# Mutational analysis of a minibinder against a Micrococcales nucleotidyl transferase domain

The target was a polymerase nucleotidyl transferase domain-containing protein from Micrococcales, of which the sequence used may represent a single domain. Its binding site was largely helical, with exposed nonpolar side chains, polar residues and accessible backbone groups.

Target sequence: MPRLAKLRANRARIHTIASGHGASNVRFFGSVARGDDGPGSDVDLLVDLDVHTRGLLPLAAMSDELSVLLDERVDVVASGALAREVLTSALSEAVPL

Starting minibinder, 63 residues: QIEIPFNLFGRIFKFSSDDEDELIELVKERFKKEKENGEFPKLFSEDILDIAIEDVKKEFKKR

Folding the sequences together gives this model.
């Protein structure tokens, strides 16, 4: 199953996992969003998470839980943890899930 | 022993120690090394280390 199809088929479960960690506004970006993902590509998810309150540990937990759910390597990234240039680039291609 | 697993944009950083100050220093040393390789400052916000240190403090406070 293509990675984009996995994301859409599991939309509800992904949102439930994210909200359980205090995250919202789940988006995908990177190669999946561009449509150029290959066998070695990760699934990149961007979330809103108050990292100053919640810390960084929820990102590791979400990445692990979603990787198991999707049987893919999933990297969950918080917008508040990214350097400005990286955030701008990610937002330019991010697609709401 | 407290274990701290960070996953930052697919970069996995795991730390463990029985001592809060030791764990904080391990995190500081690793983040300093990552900043020196030139890729880390380009990826993450300037306060990422401060946030990581607060995670360590919170984990010890649960004890």
């Amino acid at each position: 199953m293509p990675r984009l199809a996995k994301l859409r088929a599991n939309r509800a479960r992904i949102h439930t996992i994210a909200s359980g960690h205090g995250a919202s506004n789940v988006r995908f970006f990177g190669s999946v969003a561009r449509g150029d993902d290959g066998p070695g590509s990760d699934v990149d998810l961007l979330v809103d998470l108050d990292v100053h309150t919640r810390g960084l540990l929820p990102l590791a937990a979400m990445s692990d839980e979603l990787s198991v759910l999707l049987d893919e390597r999933v990297d969950v990234v918080a917008s508040g943890a990214l350097a400005r240039e990286v955030l701008t680039s990610a937002l330019s291609e991010a697609v709401p899930l | 022993q407290i274990e701290i697993p960070f996953n930052l944009f697919g970069r996995i950083f795991k730390f463990s120690s029985d001592d809060e100050d030791e764990l904080i220093e391990l995190v500081k040393e690793r983040f300093k090394k990552e900043k020196e390789n030139g890729e880390f400052p380009k990826l993450f916000s300037e306060d990422i280390l401060d946030i990581a240190i607060e995670d360590v403090k919170k984990e010890f406070k649960k004890r």

All structures and outcomes reported here are computed predictions, plausible but not verified by measurement.

Initially, the binder's first strand and second helix met around target L56 and L57, while binder F9 reached a separate nonpolar patch and binder L43 and S45 bonded to the target backbone. Each round mutated the template, meaning the best design up to that point.

## The surface around target L56 and L57, and the flanking loops

Round 1 introduced E59L in the binder's second helix, where the glutamate had rested against target L57. The mutation was predicted to weaken binding greatly. Leucine still met L57, but binder I4 lost its contact with that residue. A polar side chain may suit position 59 despite its nonpolar neighbour.

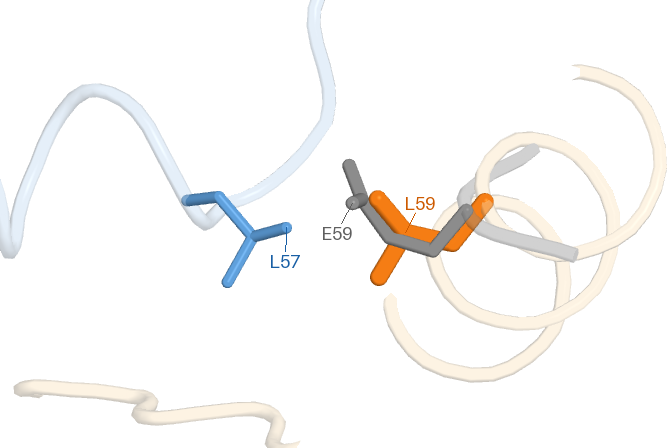
E59L beside target L57, with the old side chain in gray, the new one in orange and target residues in blue. These views use one predicted model apiece and draw its polar contacts as dashes; the discussion ignores those that don't recur across predictions.

Round 2 combined F6Y, I48V and D55R. Binder F6, on the first strand, had covered target L56 and L57. On the second helix, I48 had touched target L56 and A81, and D55 had hydrogen-bonded to the backbone of L56 and L57. This variant was expected to be a much weaker binder, and it could not be placed reliably on the target. Arginine's side chain cannot accept hydrogen bonds as aspartate's does, a plausible cause, although no mutation was isolated.

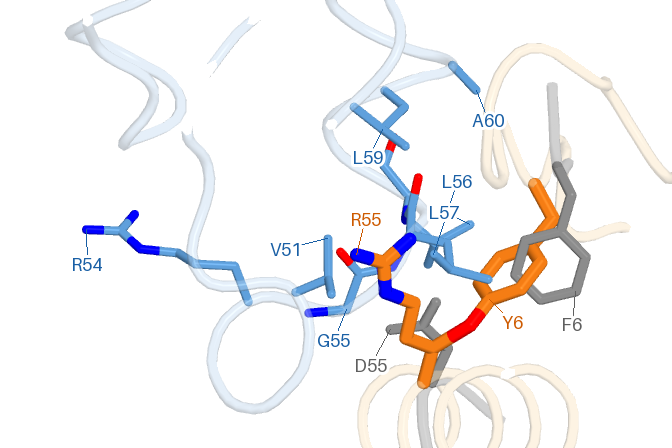
D55R and F6Y, laid onto the template's pose, near target G55, L56 and L57.

In round 3, L43A shortened a binder loop residue whose backbone bonded to that of target A83. The modelled interaction became far weaker. That bond survived and binder G10 gained one to target D75, but binder L8 and S45 lost their packing against target L56 and A81, respectively. The leucine may have helped position the loop.

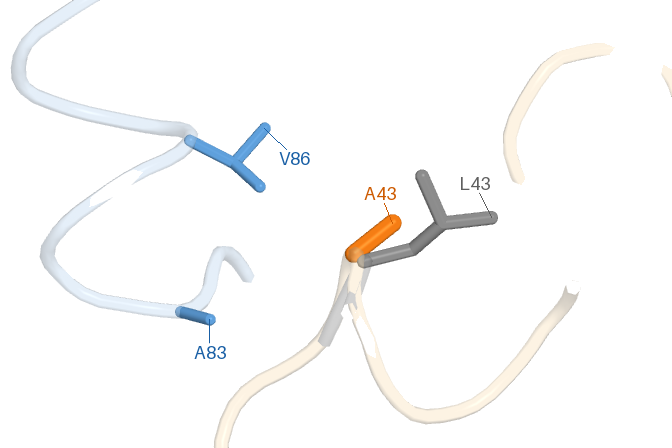
L43A with target A83 and V86.

Round 4 tested E59Q, removing the charge from the binder residue beside target L57. This was expected to reduce affinity, though less severely than E59L. Glutamine retained the L57 contact, which suggested that the negative charge itself contributed.

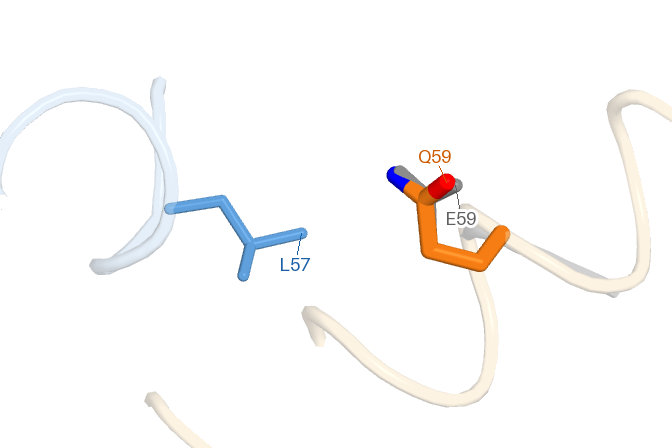
E59Q next to target L57.

Round 5 applied I48F to the helical binder residue lying against target L56 and A81. Predicted binding was greatly impaired. Phenylalanine reached both partners, and binder N7 gained hydrogen bonds to target S63 and D75. However, binder L8 left target L56 and binder F9 left target F29, so the ring probably shifted the surrounding packing.

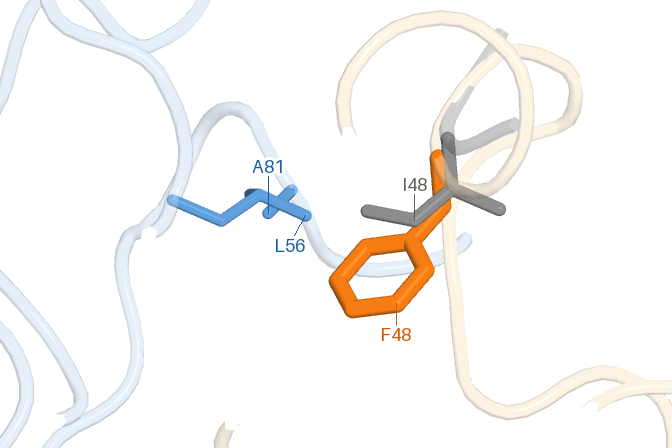
I48F with target L56 and A81.

Round 6 brought together L8E, S45H and A52V. Binder L8 had leaned on target L56, A52 had grazed it, and S45 had both packed against and backbone-bonded to target A81. A large loss of affinity was predicted. Histidine and valine kept their predecessors' contacts, whereas glutamate found no stable partner, and binder F6 and N7 lost target L57 and A60, respectively. A charge beside L56 may have been unfavorable, but its effect could not be separated from the others.

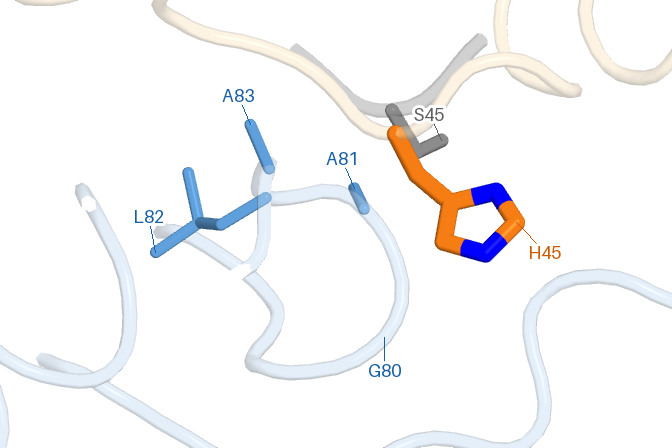
S45H beside target G80, A81, L82 and A83.

In round 7, A52L enlarged the second-helix alanine that only just reached target L56. The result was expected to be a far weaker binder. Leucine now packed against L56, but binder L8 no longer did, and binder S45 lost its packing against target A81. The added bulk apparently displaced an existing contact.

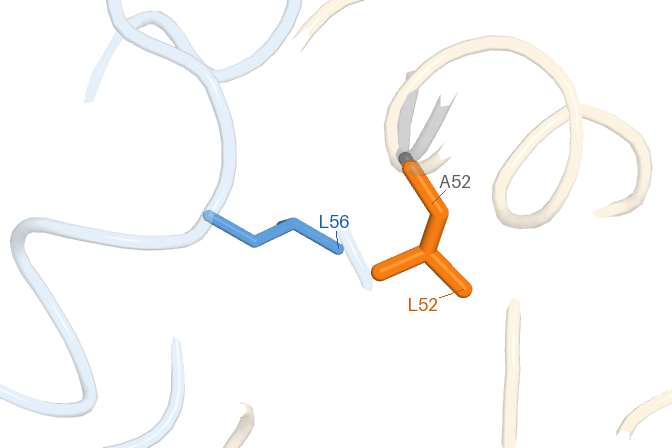
A52L next to target L56.

## The binder's first strand and adjoining loop

Round 8 made F9V in the binder loop, where the ring had spanned target F29, V77 and L82. The mutation was predicted to impair binding severely. Of those partners, valine kept only V77, probably because it was too short. New hydrogen bonds from binder N7 and G10 to target S63 and D75, respectively, did not compensate.

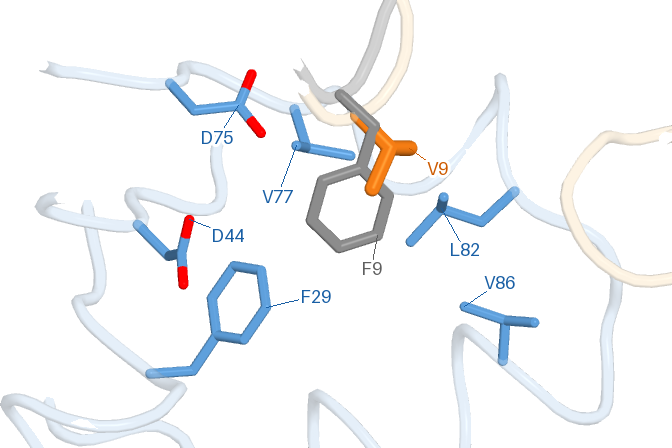
F9V among target F29, V77, L82 and V86.

Round 9 introduced P5K on the binder's first strand, where proline had touched target L57. The modelled interaction became stronger, and this variant became the template. Lysine gave up the L57 contact and formed a salt bridge with target D64. Charge pairing was the likely benefit, and removing proline may also have favored a regular strand.

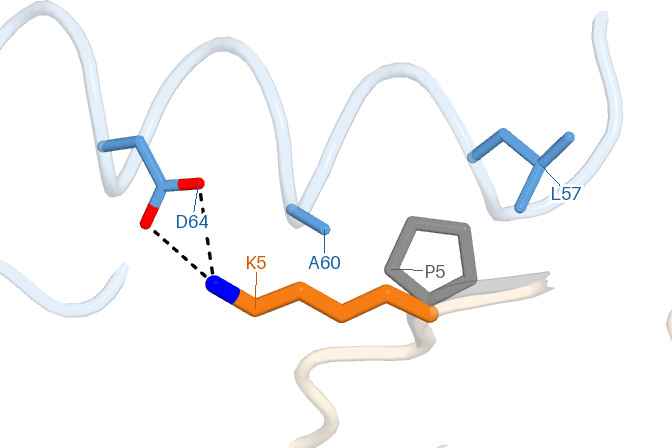
P5K with target L57, A60 and D64.

Round 10 added F6W, N7V and F9I to the P5K template. Binder F6 had contacted target L56 and L57, N7 had met A60, and F9 had covered F29, V77 and L82. The combination was expected to reduce affinity. These positions kept every partner except F29, while binder I4 and F44 lost target L57 and L82, respectively. Altered side-chain shapes may have loosened the fit, with no single mutation identifiable as the cause.

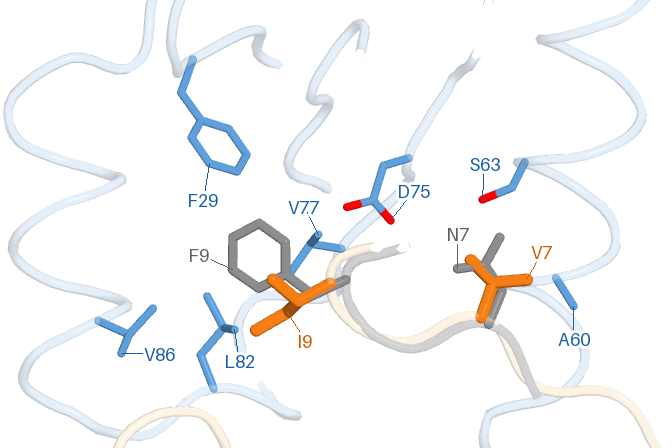
F9I and N7V near target F29, A60, V77 and L82.

## The nonpolar patches at target L56, L57 and V77

Round 11 placed I48Y in the binder's second helix, where isoleucine now contacted only target L56. Binding was predicted to weaken sharply. Tyrosine also reached target A81, but binder I4 and F44 lost target L57 and L82, respectively. As with I48F, an aromatic ring seemed too bulky for the space.

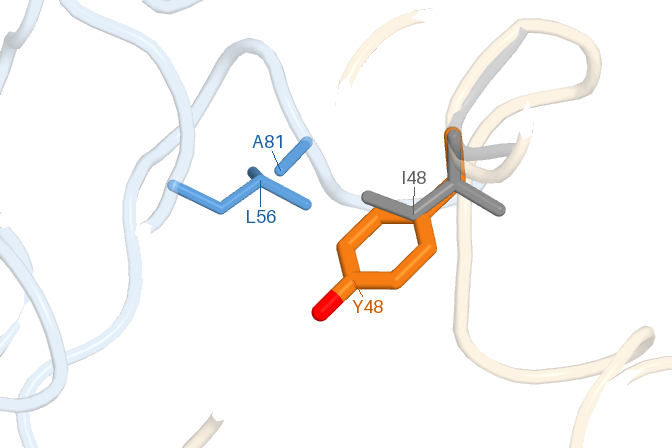
I48Y with target L56 and A81.

In round 12, E59Y replaced the binder glutamate resting on target L57. A much weaker binder was expected. Tyrosine only brushed L57, and binder I4 lost that contact. Together with E59L and E59Q, this suggested a preference for a charged, flexible side chain here.

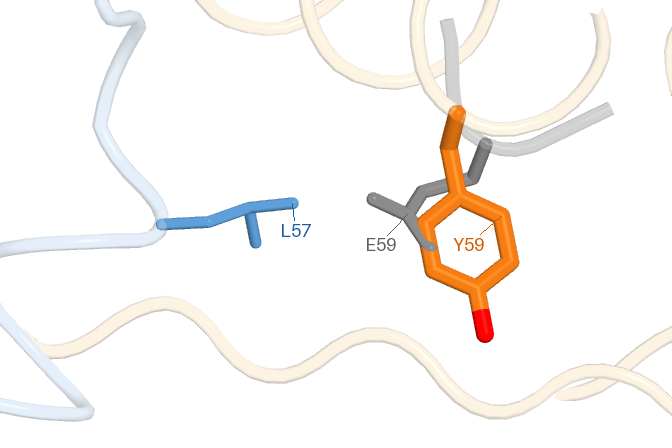
E59Y beside target L57.

Round 13 tested I48M at the binder's contact with target L56. The mutation was predicted to impair binding, although less than either aromatic replacement. Methionine touched target L56 and A81, and nothing was lost elsewhere, so the contacts did not explain the decline. The more compact, rigid isoleucine may simply have fitted better.

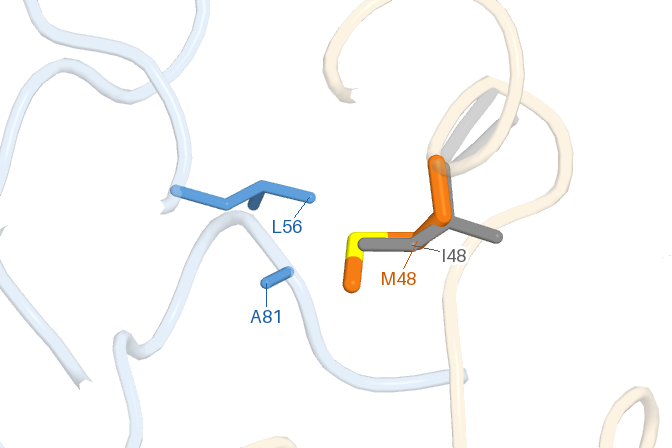
I48M near target L56 and A81.

Round 14 made L8I, exchanging the first-strand leucine against target L56 for its isomer. The modelled interaction weakened greatly. Isoleucine scarcely reached L56, and binder I4 lost target L57. Branching closer to the backbone probably changed how the strand sat.

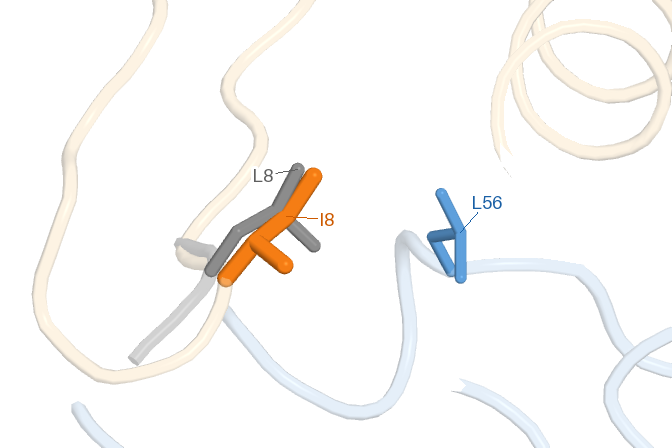
L8I next to target L56.

In round 15, F9K put a charged residue in place of the binder ring covering target F29, V77 and L82. Predicted affinity was essentially unchanged, and the template kept F9. Lysine lay against target V77 and V86, while binder K5 and I48 gained contacts with target A60 and A81, respectively. Its long hydrocarbon stem may have supplied reach that valine and isoleucine lacked.

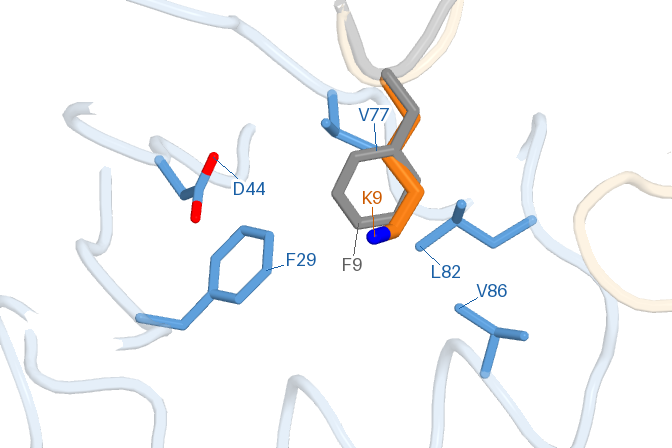
F9K among target F29, V77, L82 and V86.

## The target backbone from G80 to A83, and H52

Round 16 combined L43F, S45P and D47L around the start of the binder's second helix. L43 and S45 had formed backbone hydrogen bonds with target A83 and A81, respectively, and D47 had bonded to target H52. The set was predicted to weaken binding. F43 kept its bond, but proline, which lacks an amide hydrogen, only packed against target A81 and L82, and L47 had no steady partner. The lost hydrogen bonds may have outweighed the packing gained, though individual effects were unresolved.

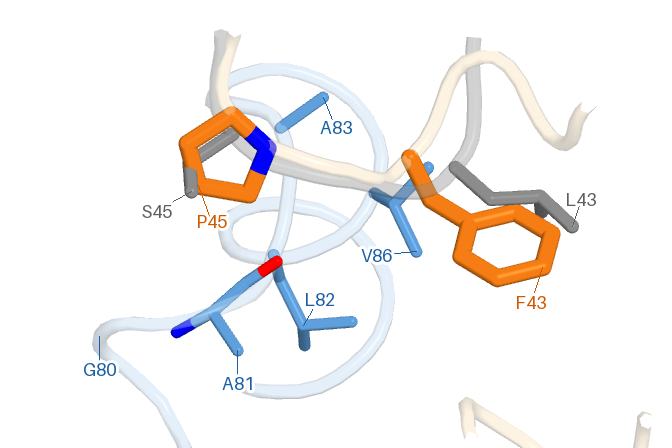
S45P and L43F beside target A81, L82, A83 and V86.

Round 17 combined F44Q, D47L and I51L. Binder F44, in the loop, had touched target L82. In the helix, D47 had bonded to target H52, and I51 had met target V51, H52, G55 and L56. These mutations were expected to enhance affinity and were carried forward. Q44 hydrogen-bonded to the backbone of target G80, A81 and L82, L47 made only glancing contacts, and L51 retained V51 and L56. Binder K42 took over the target A83 bond from L43, S45 lost its A81 bond, and N7 gained bonds to target S63 and D75. The glutamine network was a plausible source of the gain, but no mutation was tested alone.

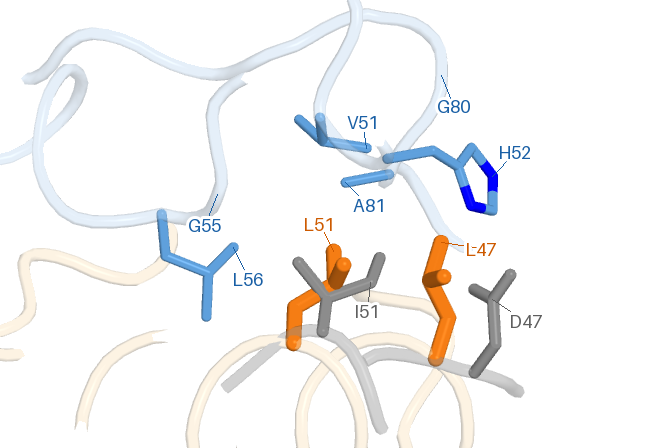
I51L and D47L near target V51, H52, L56 and A81.

## The complete interface

The best design came from round 17 and carried P5K, F44Q, D47L and I51L. It was expected to be a much stronger binder than the starting design, and its interface was predicted with confidence.

Final sequence: QIEIKFNLFGRIFKFSSDDEDELIELVKERFKKEKENGEFPKLQSELILDLAIEDVKKEFKKR

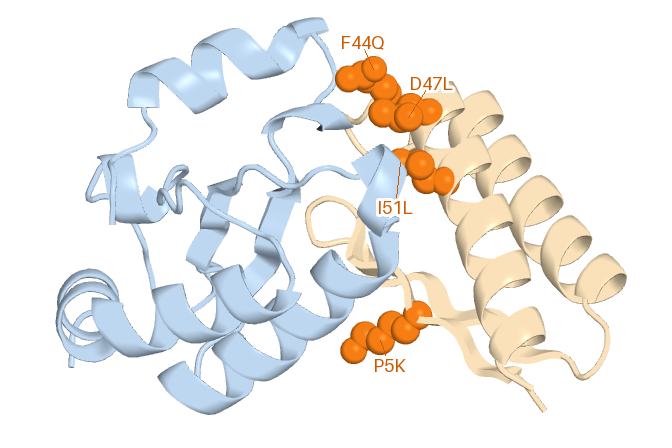
The final complex, with the target in pale blue, the binder in pale orange and side chains that differ from the start as orange spheres.

The predictions favored closely fitted nonpolar packing around target L56 and L57, supplied by binder I4, F6, I48 and L51, with D55 accepting backbone hydrogen bonds and glutamate at position 59. Around this core, they favored lysine at binder position 5 opposite target D64, and a side chain with nonpolar reach, phenylalanine or lysine, at position 9. The best design also offered hydrogen-bonding amides, with N7 facing target S63 and D75 and Q44 facing the target backbone from G80 to L82.

The predictions disfavored aromatic rings or methionine at binder position 48, added bulk at 52, short side chains at 9 and 43, and the tested replacements of L8 and E59. Extra nonpolar contact did not by itself improve predicted binding, particularly where it displaced existing packing.